Substitutions in a minibinder against a GntR-type protein

The target is an HTH gntR-type domain-containing protein from Alphaproteobacteria, possibly a single domain of it.

Target sequence: MESDTDKTQAESAAAEIRTLILNGAFLPGQPLRQEALSDQLSISRTPLRHALQELAGEGLVEATGYKGARVAKPDQRMVDDLFDMRLLLEPLALQSAFGHHTKLDFAVAEMALDAAEAEREPAKLSKLNWDFHYALYRPSNRQTLLRTIEQLNKASALAEVIASSIVVRPEKSADEHRKLLQACRNEDEAGAIAILSEHLRLAYHDVRKGK

Starting binder: DDDLDDIDFDDVDFDAPAAFLKDGKLYVIHDGQLLIFNLKDGKIELIAFLSPYMPGDITKSDSSLVVSVKDVYDYFGKSFFKDEDALKAFLASL

Computed backbone of the complex, before any changes:
């Protein structure tokens, strides 16, 4: 039986490696060698192997046979699949959440947007983007749906970070998020769904152009 | 500013739902997030949250949001308390 300490170490290692990938310290296609990473992160190989498995499940790492792994390289087919699913599932989650939002849901969403305006680090921006959307979807109470959307967003994150370094949209994306939040506050379900769907289509377009 | 910045959140277990009081603050782990509230002068103020995406990196508010017991109960209280009165009693147990 795996100890609670090993599970926590694996989760912390996965988060740290995710940050390194999204910030460009580990480049797309870069080999990830367990011995070197174990030394670098000062953790044992067991929690590290679990961390790499988690990241592979998220699409940030590719397993390359026995003991081999590398940072994923987003490709067009993967991007198309991810956004096709997100365009169906995220509006469903938002629709399911409508009528159940609380002041705290809006407060958390707004805190994420405010923090993002001052933030420049790609990994932190990716986190804040998810925190914003999750706050709006969480009241759906559709746990399997929410976990699935989270996984799709994590798998999209690298491609979206690469695209935003090529296609400059930070002010437009912030505007889209604030309009979405306001529509939710105003209990405008149809408007919120339309804004969310267009926001996702624009992100998808940017990722396709950024290769 | 001096109390949250000094706390190490790297070891938060987001899979273990919890609600506890410490040093005039309410800490709630619910639905994969940690929310932090100030409890002062009979007010409940949401001041920060943390998610598991990047451990130890809290998101703080520059302006506090005062919320009611009902707001807190609607968000997470049903998972921990029978009704709003039970939550009120818990908050008063300081």
């Amino acid at each position: 039986m795996e100890s609670d300490t090993d599970k926590t170490q694996a989760e912390s290692a996965a988060a740290e490696i995710r940050t390194l990938i999204l910030n460009g310290a580990f480049l797309p296609g870069q080999p990830l060698r367990q011995e070197a990473l174990s030394d670098q992160l000062s953790i044992s190989r067991t929690p590290l192997r679990h961390a790499l498995q988690e990241l592979a499940g998220e699409g940030l790492v590719e397993a390359t046979g026995y003991k081999g792994a590398r940072v994923a390289k987003p490709d067009q087919r993967m991007v198309d699949d991810l956004f096709d699913m997100r365009l169906l599932l995220e509006p469903l989650a938002l629709q399911s959440a409508f009528g159940h939002h609380t002041k705290l849901d809006f407060a958390v969403a707004e805190m994420a947007l405010d923090a993002a305006e001052a933030e420049r680090e790609p990994a932190k921006l990716s986190k804040l983007n998810w925190d914003f959307h999750y706050a709006l979807y969480r009241p759906s109470n559709r746990q399997t749906l929410l976990r699935t959307i989270e996984q799709l967003n994590k798998a999209s994150a690298l491609a979206e970070v690469i695209a935003s370094s090529i296609v400059v949209r930070p002010e437009k994306s912030a505007d889209e998020h604030r309009k979405l939040l306001q529509a939710c506050r105003n209990e405008d379900e149809a408007g919120a769904i339309a804004i969310l769907s267009e926001h996702l289509r624009l992100a998808y377009h940017d990722v396709r152009k950024g290769k | 500013d001096d109390d949250l910045d000094d706390i190490d959140f790297d070891d938060v277990d987001f899979d273990a739902p919890a609600a506890f009081l410490k040093d005039g603050k309410l800490y709630v782990i619910h639905d994969g997030q940690l929310l932090i509230f100030n409890l002062k002068d009979g007010k409940i103020e949401l001041i920060a949250f943390l998610s598991p995406y990047m451990p130890g990196d809290i998101t703080k508010s520059d302006s506090s949001l005062v919320v009611s017991v009902k707001d807190v109960y609607d968000y997470f209280g049903k998972s921990f308390f029978k009704d709003e009165d039970a939550l009120k009693a818990f908050l008063a147990s300081l």

Nothing here is measured: every structure and effect comes from a prediction model.

Problem: In round 1, what does D57Y+Y75F do to the binder? Its loop residue D57 rests against target K124, and its helical Y75 against target L104, D105 and R138.

Solution: The variant is expected to be a stronger binder and becomes the parent, the design that later substitutions build on. Y57 spreads across target K124, K127 and L128, while F75 keeps the tyrosine's partners. A ring may cover the lysines' greasy stems better than aspartate, though neither substitution is tested alone.

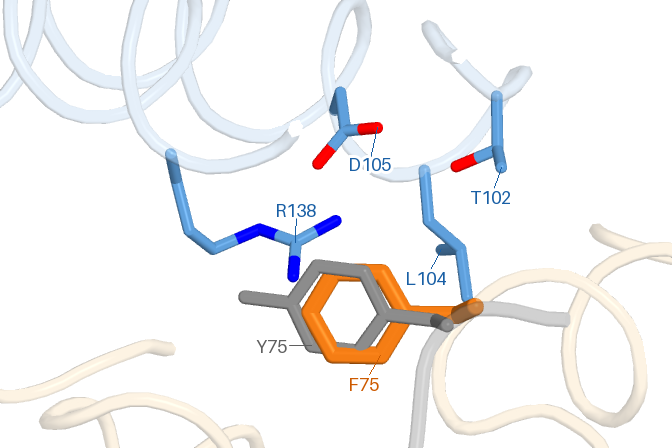
Y75F beside target L104, D105 and R138, with the old side chain gray, the new one orange and target residues blue. These views use one predicted model apiece and draw its polar contacts as dashes; the text goes by what most predictions agree on, which may be fewer bonds.

Problem: How does S61R+D71N fare? Binder S61 sits in a loop against target M111, and helical D71 forms a salt bridge with target K103.

Solution: It scores far below the parent, and the model cannot place it reliably. Arginine may crowd M111, and asparagine gives up the charge that pairs with K103. Either could be responsible.

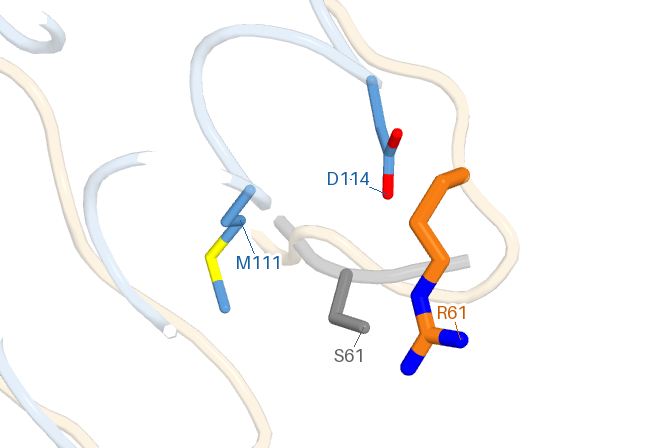
S61R laid onto the parent's pose, near target M111 and D114.

Problem: What about D71E, which lengthens the acid paired with target K103?

Solution: This is expected to hurt badly. E71 still touches K103 and keeps the salt bridge, so the contacts do not explain the drop.

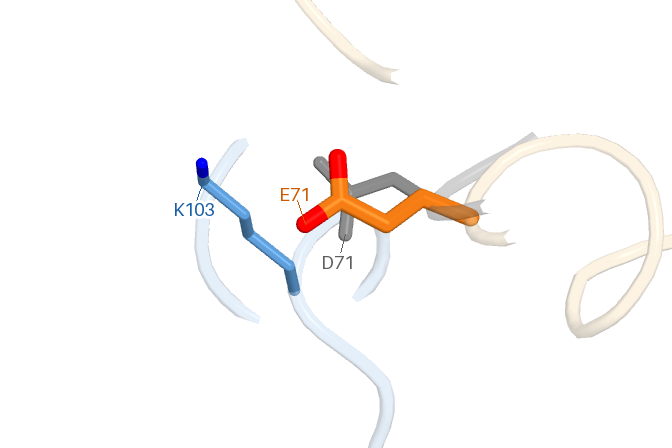
D71E beside target K103.

Problem: The binder's loop residue Y53 hydrogen-bonds to target S126 and leans on K127 and K154. What happens with Y53S?

Solution: The prediction is about level, and the parent stays. Serine only grazes target R18, K127 and D131, which suggests that the tyrosine's contacts add little overall.

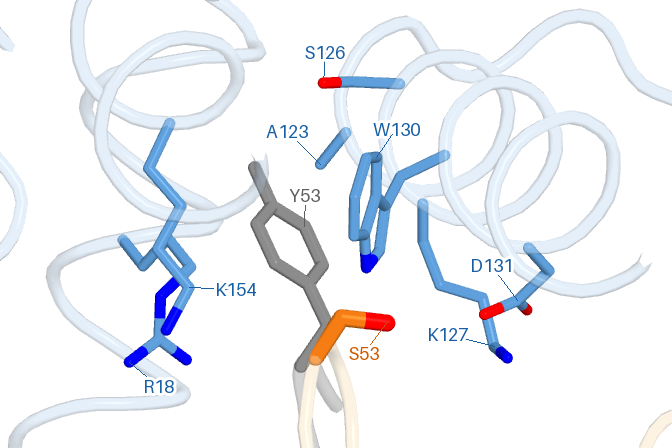
Y53S among target R18, S126, K127, D131 and K154.

Problem: A48, on the binder's fourth strand, just brushes target M111. What does A48I do?

Solution: It comes out far behind in the prediction, with no dependable binding arrangement. There may be too little room for a branched side chain, either against the target or within the binder.

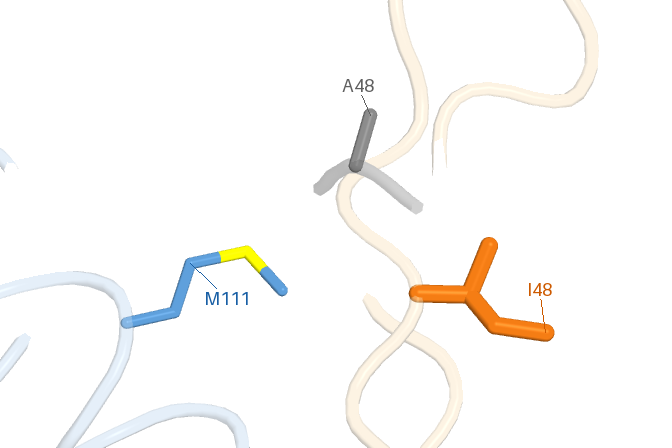
A48I overlaid on the parent's pose, next to target M111.

Problem: How does S61A change things, where the serine touches target M111?

Solution: It is expected to help and is carried forward. A61 meets the same methionine, and a small nonpolar group probably suits that greasy neighbor better than a hydroxyl does.

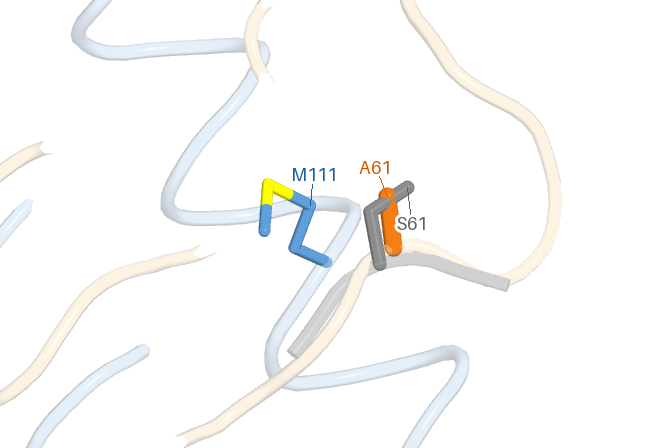
S61A beside target M111.

Problem: Binder L35, on the third strand, contacts target V108, and Y57 lies over target K124 and K127. What comes of L35Y+Y57F?

Solution: The pair scores below the parent. Both keep their partners and F57 also reaches L128, but hydrogen bonds to target Y134, D131 and S126 disappear elsewhere. The bulkier Y35 may nudge the interface, though the two effects cannot be separated.

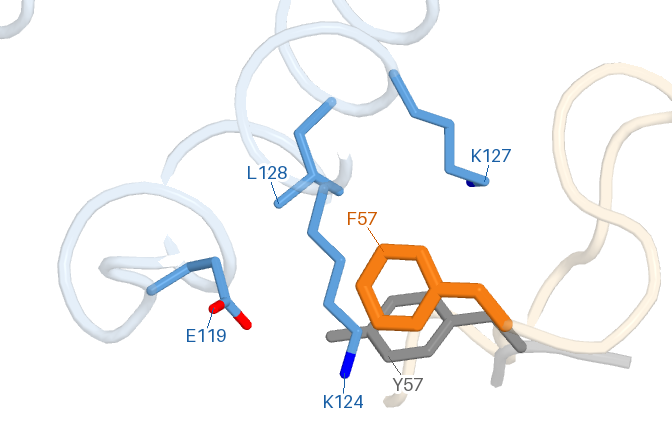
Y57F near target K124, K127 and L128.

Problem: What about Y53M+L65M? Binder Y53 hydrogen-bonds to target S126 and touches K127, W130 and K154, while loop residue L65 meets target A107.

Solution: This variant comes out ahead in the prediction and becomes the parent. M53 gives up S126 but keeps the other partners, and M65 contacts M111 instead of A107. Flexible, nonpolar methionines may settle better into these surfaces, but the credit belongs to the pair.

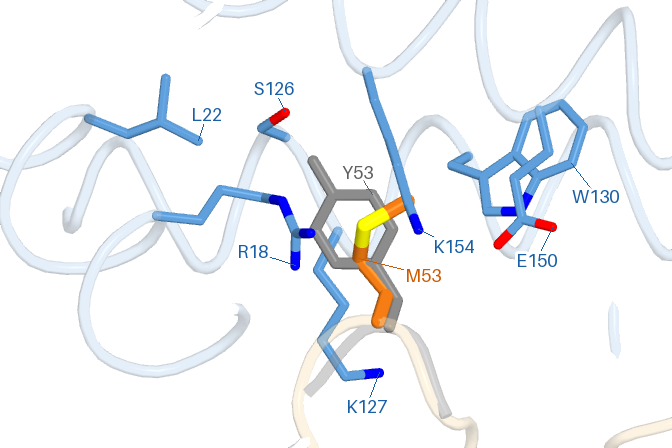
Y53M among target S126, K127, W130 and K154.

Problem: F49, on the binder's fourth strand, lies against target V108, M111 and D131, and loop residue M54 against target A123, K124 and K127. How does F49M+M54D do?

Solution: It is expected to be a much weaker binder. M49 keeps the ring's partners and adds A112, but D54 retains only K127, and binder S51 loses its hydrogen bond to D131. Both swaps plausibly cost nonpolar packing.

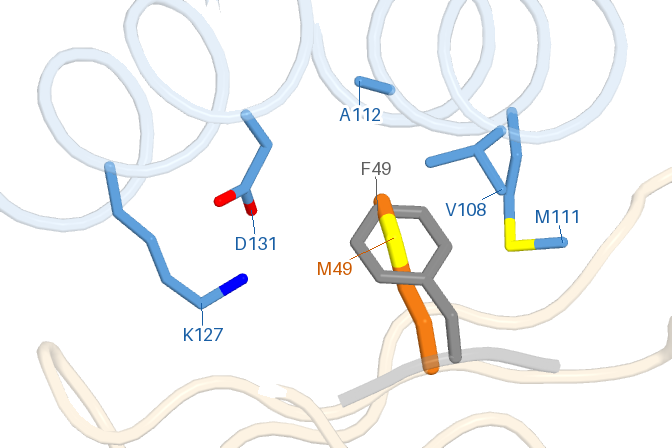
F49M with target V108, M111, A112 and D131.

Problem: What follows from F37I+S51A? Binder F37, on the third strand, rests on target L104, and loop residue S51 hydrogen-bonds to target D131.

Solution: The variant scores far below the parent and finds no convincing docked position. Alanine cannot make that hydrogen bond, and isoleucine may cover L104 less well. Which matters more is unresolved.

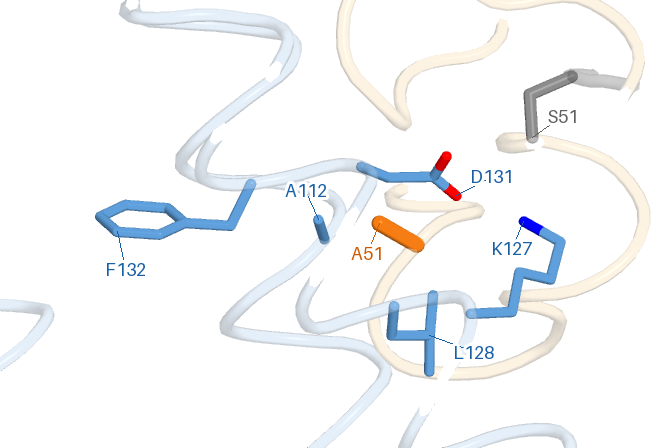
S51A superimposed on the parent's pose, near target K127, L128 and D131.

Problem: What does F49M do alone, replacing the ring that meets target V108, M111 and D131?

Solution: It is expected to hurt greatly. The binder shifts, M49 trades D131 for A112, and both the S51 hydrogen bond and the contacts with target Y134 vanish. A flat, rigid ring seems to hold this region in register.

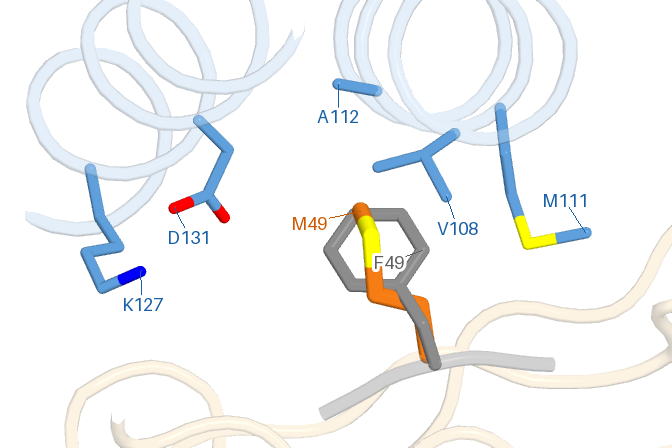
F49M beside target V108, M111, A112 and D131.

Problem: Binder L35 touches target V108, and L46, on the neighboring strand, touches target L104 and M111. How does L35P+L46M turn out?

Solution: It falls far behind in the prediction, with its placement uncertain. Proline lacks the backbone NH used in strand pairing and could disrupt the sheet, although L46M may also contribute.

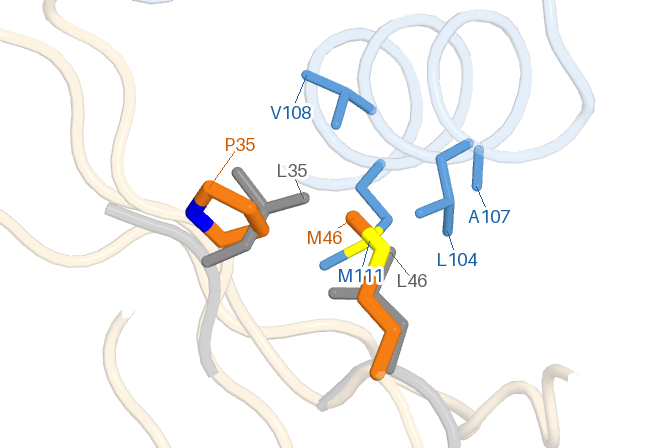
L46M and L35P near target L104, A107, V108 and M111.

Problem: What about A16K+Q33F? The binder's loop residue A16 has no lasting target contact, and Q33, on the third strand, meets target Y134.

Solution: The pair scores about even with the parent and is not kept. K16 stays unengaged, while F33 touches target V108, Y134, A135 and R138. Broader contact does not necessarily improve a design.

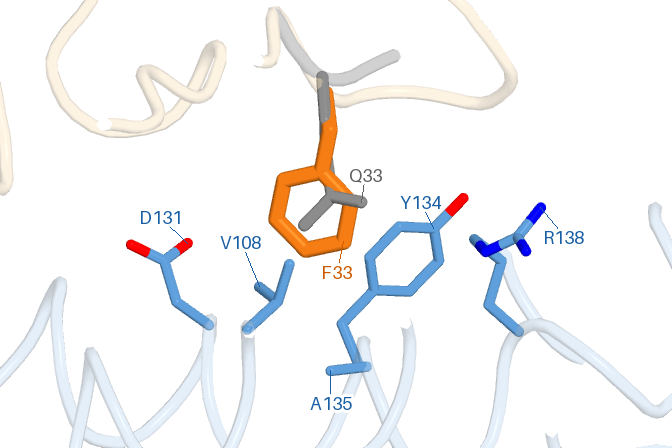
Q33F among target V108, Y134, A135 and R138.

Problem: What does M54D do alone, where the methionine lies along target A123, K124 and K127?

Solution: A much weaker binder is expected. D54 touches only K127, and binder T59 loses its hydrogen bond to that lysine. Despite the positive charges nearby, this spot apparently favors a long nonpolar chain over a short acid.

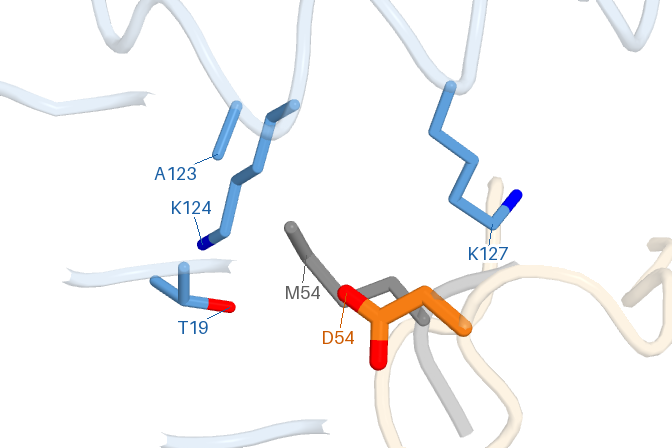
M54D near target A123, K124 and K127.

Problem: How does F49Y fare, adding a hydroxyl to the ring against target V108, M111 and D131?

Solution: It roughly ties in the prediction, so the parent stands. Y49 keeps those contacts and adds a hydrogen bond to D131. Together with F49M, this suggests that the ring matters more than the extra bond.

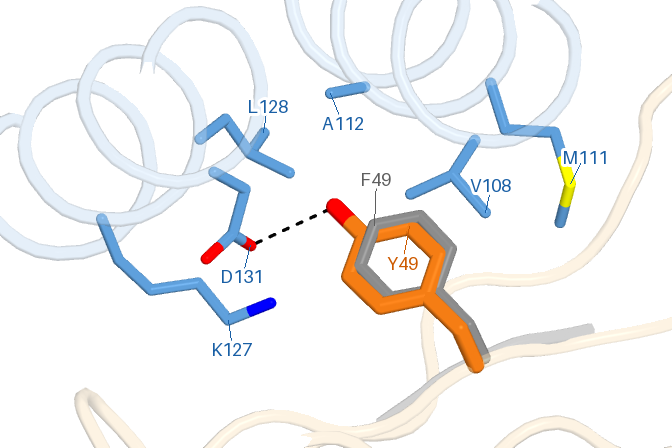
F49Y beside target V108, M111 and D131.

The best design is the parent from round 8, carrying Y53M+D57Y+S61A+L65M+Y75F. It scores far above the starting binder, and its interface is predicted with confidence.

Best design: DDDLDDIDFDDVDFDAPAAFLKDGKLYVIHDGQLLIFNLKDGKIELIAFLSPMMPGYITKADSSMVVSVKDVYDFFGKSFFKDEDALKAFLASL

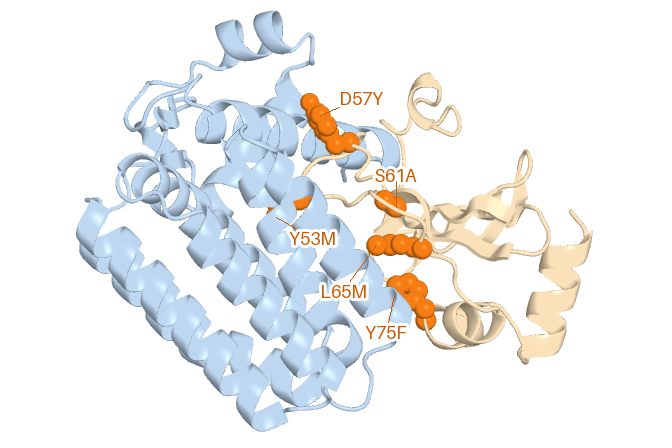
The whole final complex, with the target pale blue, the binder pale orange and the side chains that differ from the start as orange spheres.

For this target, the predictions favor nonpolar cover over its helical L104, V108 and M111. The binder supplies this with an aromatic ring at 49, either phenylalanine or tyrosine, and a small alanine at 61. L35, F37, L46, M65 and F75 complete the patch, though their individual contributions are untested.

Around target K124 and K127, the predictions favor methionine at binder position 54, with Y57 and M53 supported only as members of pairs. Position 53 also tolerates serine. The best design keeps its polar contacts too: binder S51 with target D131, T59 with K127, D31 with Y134 and R138, and D71 beside K103.

The single substitutions to avoid are isoleucine at 48, methionine at 49, aspartate at 54 and glutamate at 71. Proline at 35 and arginine at 61 are suspect, but each appears only alongside another change.